The target is a bacterial carrier domain-containing protein.

Target sequence: MTANNSDNPVVDVKEKVRAFVLEYAAGKGLTEVKDDEPLLTTNIIDSLGSFRMIAFLEETFPLTIEDTDMVPENFQTLNDIESFVAGKLGKASDVAEQTPQPAPATAS

Starting minibinder sequence: SRNLEAFIEYLMRLPSGPLLSRVVAAGLADDEDRMRELLSGEPEATQRVVIRYVKAYVRALRQ

All structures and outcomes described here are computed predictions, and none is an experimental measurement.

The first variant puts glutamine in place of binder Leu14, a loop residue that grazes target Asp46 and Ser47, and alanine in place of Pro18, which has no persistent target contact. It ranks higher and becomes the working design. Gln14 only brushes Ser47 and Ala18 stays clear, so contacts do not explain the gain, and neither mutation can be credited alone.

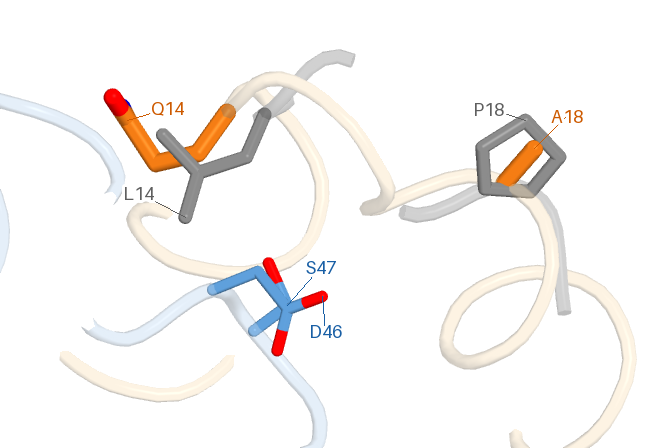
Glutamine and alanine in place of binder Leu14 and Pro18, with old side chains gray, new ones orange, and target Asp46 and Ser47 blue. The close-ups each come from a single predicted structure, whose polar contacts are dashed; the text follows the consensus of the predictions, so the two can differ.

Valine in place of binder Leu4 alters a helix 1 residue that rests against target Asp67 and Met70. Predicted binding is weaker, and leucine stays. Val4 reaches both partners, but its shorter, β-branched side chain may fit less snugly or suit the helix less well.

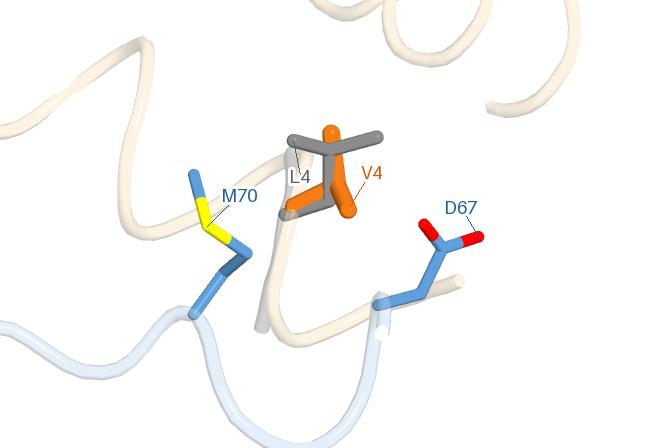
Valine in place of binder Leu4, with target Asp67 and Met70.

Methionine in place of binder Glu5, which lies off the interface, accompanies histidine in place of Tyr53 in helix 4. The tyrosine contacts target Phe51, Ile54 and Met70 and hydrogen-bonds to the Ile65 backbone. The ranking hardly moves, and neither mutation is kept. Met5 makes no lasting contact, while His53 retains only Phe51 and Met70, suggesting that a ring against these two may suffice.

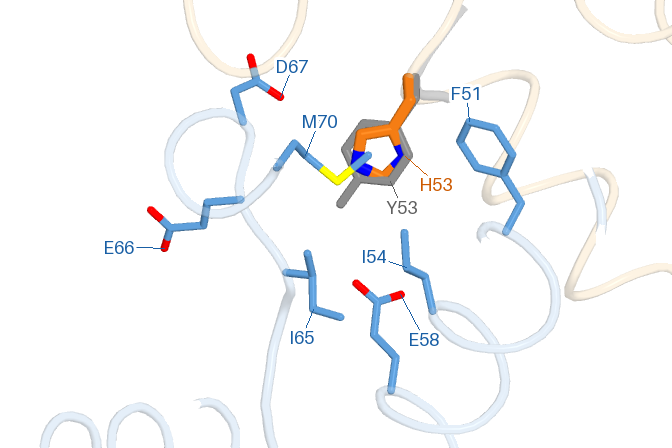
Histidine in place of binder Tyr53, with target Phe51, Ile54, Ile65 and Met70.

The next variant has glycine in place of binder Phe7, which covers target Met70, Val71 and Pro72, and alanine in place of Ser16, which meets target Asp46 and hydrogen-bonds to the Ser47 backbone. It underperforms badly in silico and is discarded. Gly7 merely skims Met70, and Ala16 keeps Asp46 without the hydrogen bond. Lost nonpolar burial, a more flexible helix 1 and the missing bond could all contribute.

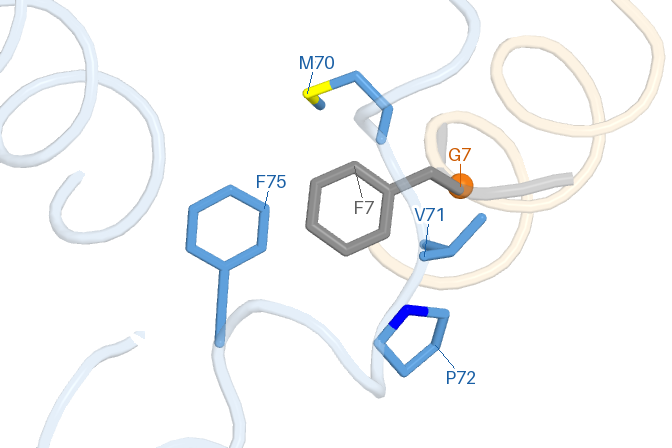
Glycine in place of binder Phe7, with target Met70, Val71, Pro72 and Phe75.

In binder helix 4, leucine in place of Val49 enlarges a side chain seated among target Phe51, Ile54 and Ala55. The predicted effect is strongly negative, so valine remains. Leu49 touches only Ala55, and the binder loses both its Arg52 salt bridge to target Glu58 and its Tyr53 hydrogen bond to target Ile65. The extra bulk probably displaces the helix.

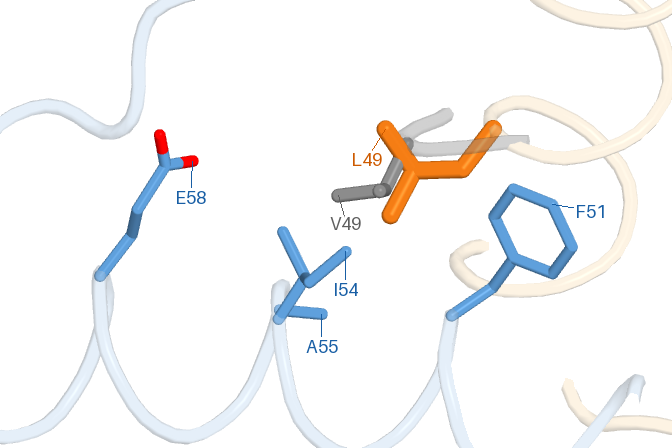
Leucine in place of binder Val49, with target Phe51, Ile54, Ala55 and Glu58.

Tyrosine in place of binder Glu42 changes a loop residue that lies against target Leu48 and forms a salt bridge with target Arg52. This variant ranks lower and is dropped. Tyr42 preserves the Leu48 contact but cannot pair charges, a loss that apparently outweighs new hydrogen bonds from binder Leu4 and Ser16 to target Asp67 and Asn43, respectively.

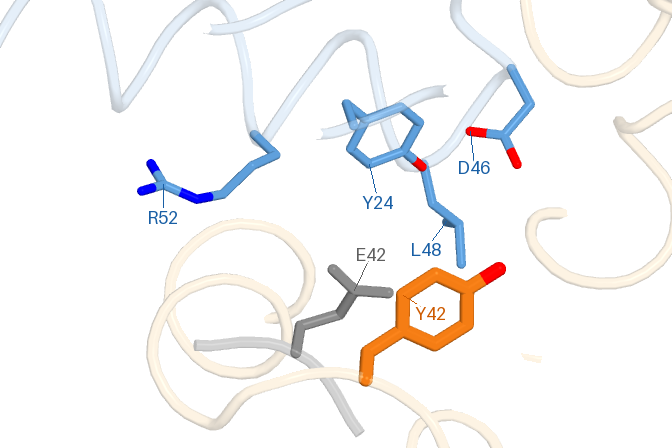
Tyrosine in place of binder Glu42, with target Leu48 and Arg52.

Glutamate in place of binder Leu39 puts a charge where helix 3 meets target Leu48. Predicted binding is essentially unchanged, and the working design keeps leucine. Glu39 has no consistent partner on the target, which suggests that this contact is dispensable.

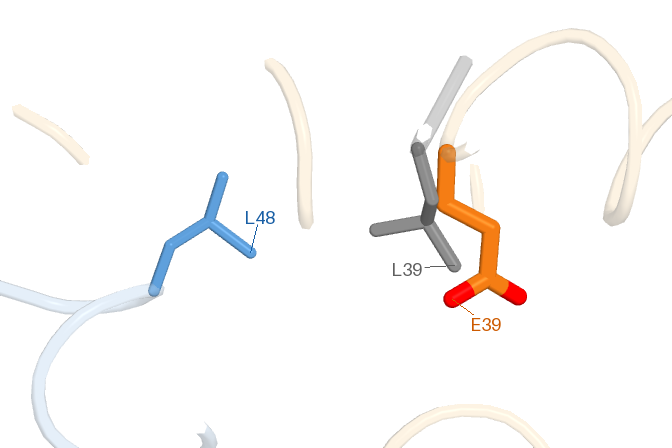
Glutamate in place of binder Leu39, with target Leu48.

Two binder mutations come together in helix 1: asparagine in place of Leu4 and isoleucine in place of Leu11. Leu4 touches target Asp67 and Met70, while Leu11 touches target Ser47, Ser50 and Phe51 and hydrogen-bonds to Ser47 through its own backbone. The pair ranks far lower and is not adopted. Asn4 loses Met70, and Ile11 retains only its Ser47 interactions. Reduced hydrophobic contact is a plausible cause, though each mutation's share is unknown.

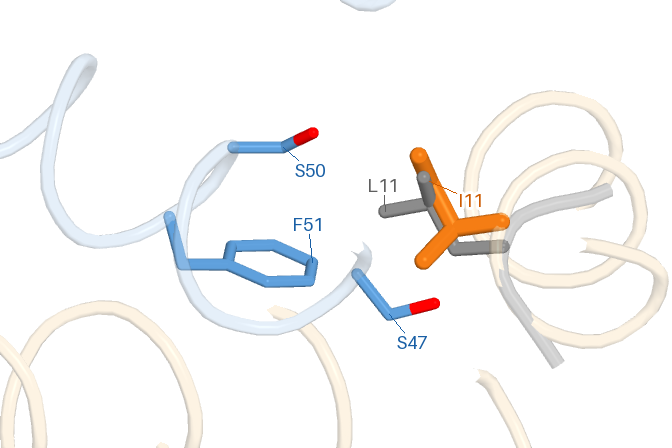
Isoleucine in place of binder Leu11, with target Ser47, Ser50 and Phe51.

Serine in place of binder Leu11 shortens the side chain facing target Ser47, Ser50 and Phe51. The predicted effect is about neutral, and leucine is retained. Ser11 contacts only Ser47 and keeps the backbone hydrogen bond, while binder Phe7 picks up target Ser50 and Phe51. That neighboring ring may make up for the missing leucine.

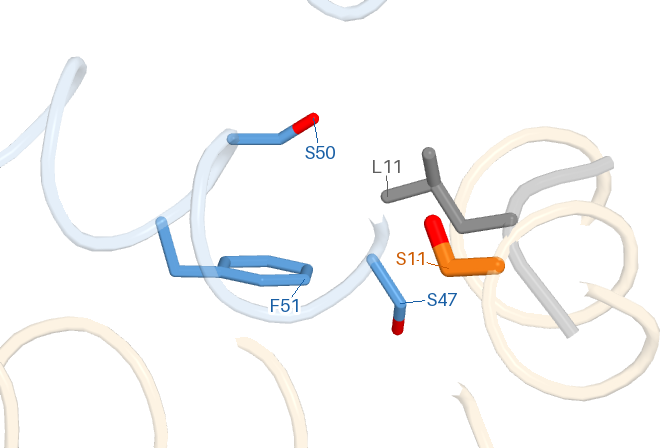
Serine in place of binder Leu11, with target Ser47, Ser50 and Phe51.

Asparagine in place of binder Tyr53 exchanges the residue that meets target Phe51, Ile54, Met70 and the Ile65 backbone for a small amide. Predicted binding weakens, and the mutation is set aside. Asn53 reaches only Phe51. Compared with histidine, it probably offers too little surface to cover this nonpolar patch as far as Met70.

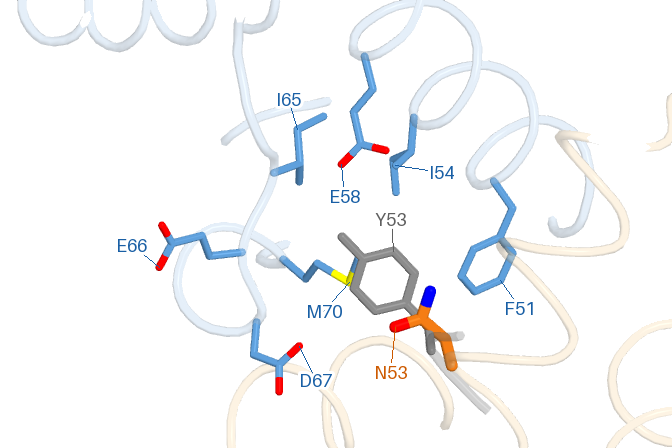
Asparagine in place of binder Tyr53, with target Phe51, Ile54, Ile65 and Met70.

With asparagine in place of binder Val49, a polar group occupies the position beside target Phe51, Ile54 and Ala55. The variant ranks much lower, leaving the working design as it is. Asn49 makes only glancing contact with Phe51 and Ala55, and binder Arg52 and Tyr53 again lose their polar links to target Glu58 and Ile65. An amide is likely costly to bury here, so polarity seems to matter alongside size.

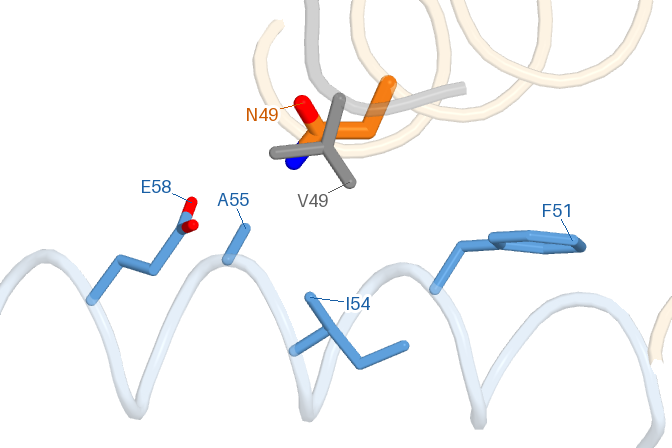
Asparagine in place of binder Val49, with target Phe51, Ile54, Ala55 and Glu58.

Glutamine in place of binder Leu11 revisits the contact with target Ser47, Ser50 and Phe51. It performs comparably in silico and is not carried forward. Gln11 keeps the backbone hydrogen bond, touches Ser47 and Phe51, and adds a hydrogen bond to Ser50, while binder Phe7 again reaches target Phe51. The two target serines may explain why polar residues are tolerated here.

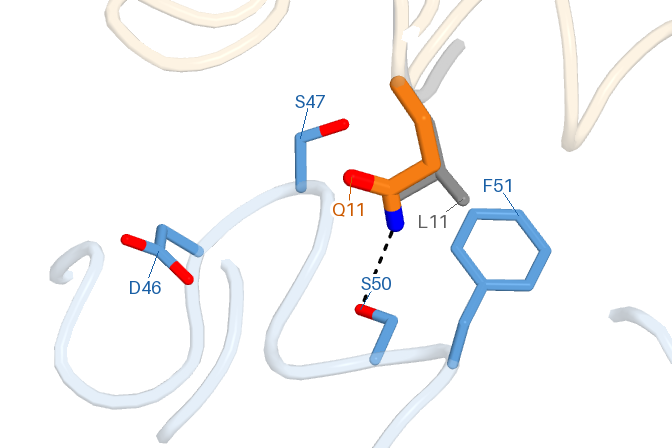
Glutamine in place of binder Leu11, with target Ser47, Ser50 and Phe51.

Another variant combines tryptophan in place of binder Val49 with isoleucine in place of Val50. Both valines contact target Phe51, and Val49 also meets target Ile54 and Ala55. Predicted binding is far weaker, so both stay. Ile50 still touches Phe51, whereas Trp49 leaves it and spreads over target Ile54, Ala55, Glu58 and Ile65, and binder Arg52 loses its salt bridge. Crowding by tryptophan would fit the leucine result, although Ile50 may contribute.

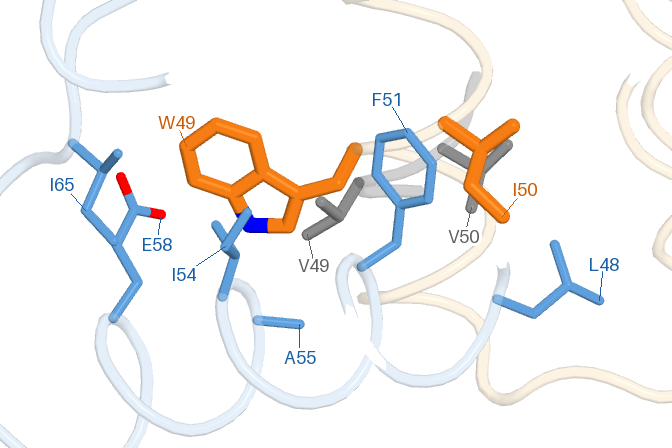
Tryptophan and isoleucine in place of binder Val49 and Val50, with target Phe51, Ile54, Ala55, Glu58 and Ile65.

Alanine in place of binder Asn3 is paired with aspartate in place of Pro43. Asn3 contacts target Thr68 and Val71 and hydrogen-bonds to the Thr68 backbone, while Pro43 leans on target Arg52. The combination underperforms in silico and is left behind. Ala3 touches only target Asp67, Asp43 disengages, and binder Tyr53 loses its hydrogen bond. Either mutation could be loosening the edge of the interface.

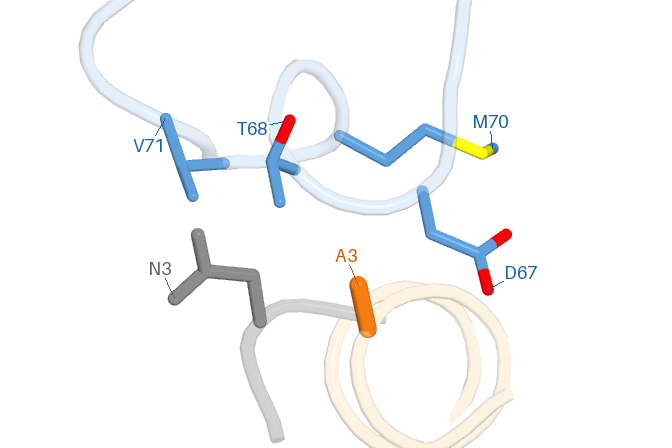
Alanine in place of binder Asn3, with target Asp67, Thr68 and Val71.

Lysine in place of binder Leu20 puts a charge where helix 2 meets target Phe51. The predicted effect is large and negative, and the mutation is rejected. No reliable bound arrangement emerges, so new contacts cannot be described. The cost of burying a charged group is one possible explanation.

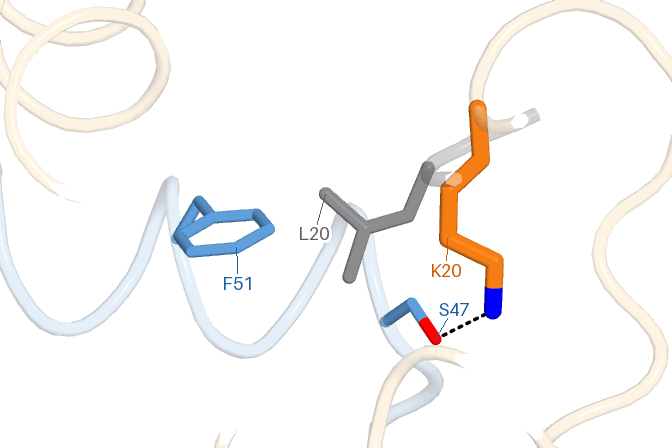
Lysine in place of binder Leu20, with target Ser47 and Phe51.

Phenylalanine in place of binder Tyr53 removes the hydroxyl from a residue that contacts target Phe51, Ile54 and Met70 and hydrogen-bonds to the Ile65 backbone. This variant outperforms the working design in silico and replaces it. Phe53 nestles against Phe51, Ile65 and Met70 without the hydrogen bond. Together with the histidine and asparagine results, this suggests that the patch favors an aromatic ring, preferably a wholly nonpolar one.

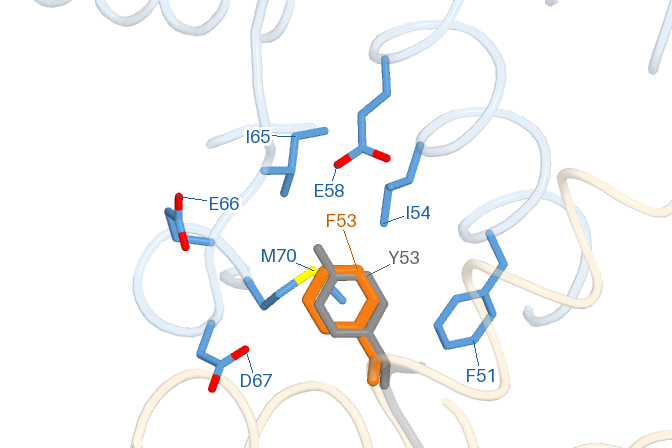
Phenylalanine in place of binder Tyr53, with target Phe51, Ile54, Ile65 and Met70.

Valine in place of binder Leu20 trims a side chain adjoining target Phe51. The variant ranks about level, and leucine stays. Val20 maintains that contact and adds target Ser47. Given the lysine result, hydrophobic character appears more important here than exact size.

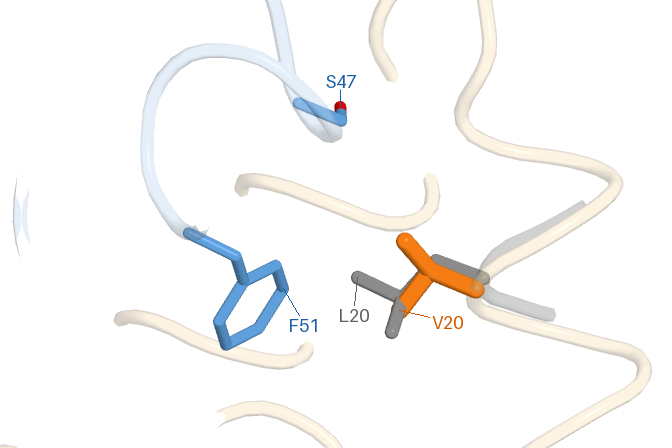
Valine in place of binder Leu20, with target Ser47 and Phe51.

Binder helix 4 next receives tryptophan in place of Thr46, which touches target Phe51 and Arg52, and methionine in place of Phe53, which touches target Phe51, Ile65 and Met70. Predicted binding is much weaker, and neither mutation is kept. Trp46 retains both partners and adds target Leu48, including a hydrogen bond to its backbone, but Met53 loses Ile65 and binder Ser16 loses a hydrogen bond to target Ser47. The added bulk, the missing ring at position 53, or both may be responsible.

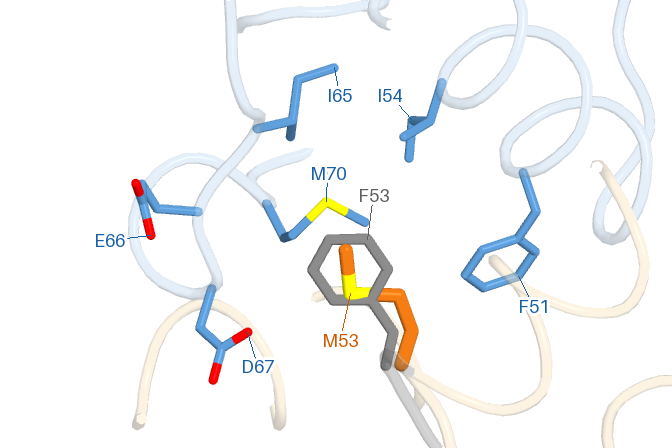
Methionine in place of binder Phe53, with target Phe51, Ile65 and Met70.

The best design overall ranks far higher than the starting binder and carries glutamine in place of Leu14, alanine in place of Pro18 and phenylalanine in place of Tyr53.

Final sequence: SRNLEAFIEYLMRQPSGALLSRVVAAGLADDEDRMRELLSGEPEATQRVVIRFVKAYVRALRQ

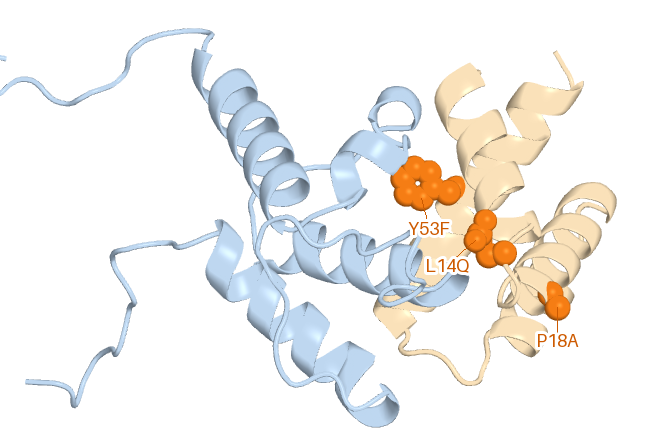
The final complex, with the target pale blue, the binder pale orange, and the binder's Gln14, Ala18 and Phe53 side chains as orange spheres.

The predictions favor a binder that covers target Phe51 and Met70 with closely fitted nonpolar side chains. On the binder, this means compact valine at position 49, phenylalanine at 53, leucine or valine at 20, and leucine at 4. Phe7 probably matters too, although it is never mutated alone. Around this core, the favored designs keep salt bridges from binder Glu42 to target Arg52 and from binder Arg52 to target Glu58, along with hydrogen bonds from binder Asn3 and Ser16. Binder position 11 accepts serine or glutamine, and 39 accepts glutamate. The binder changes to avoid, as modelled, are a larger or polar residue at 49, lysine at 20, a small polar residue at 53, a shorter side chain at 4, and loss of the negative charge at 42.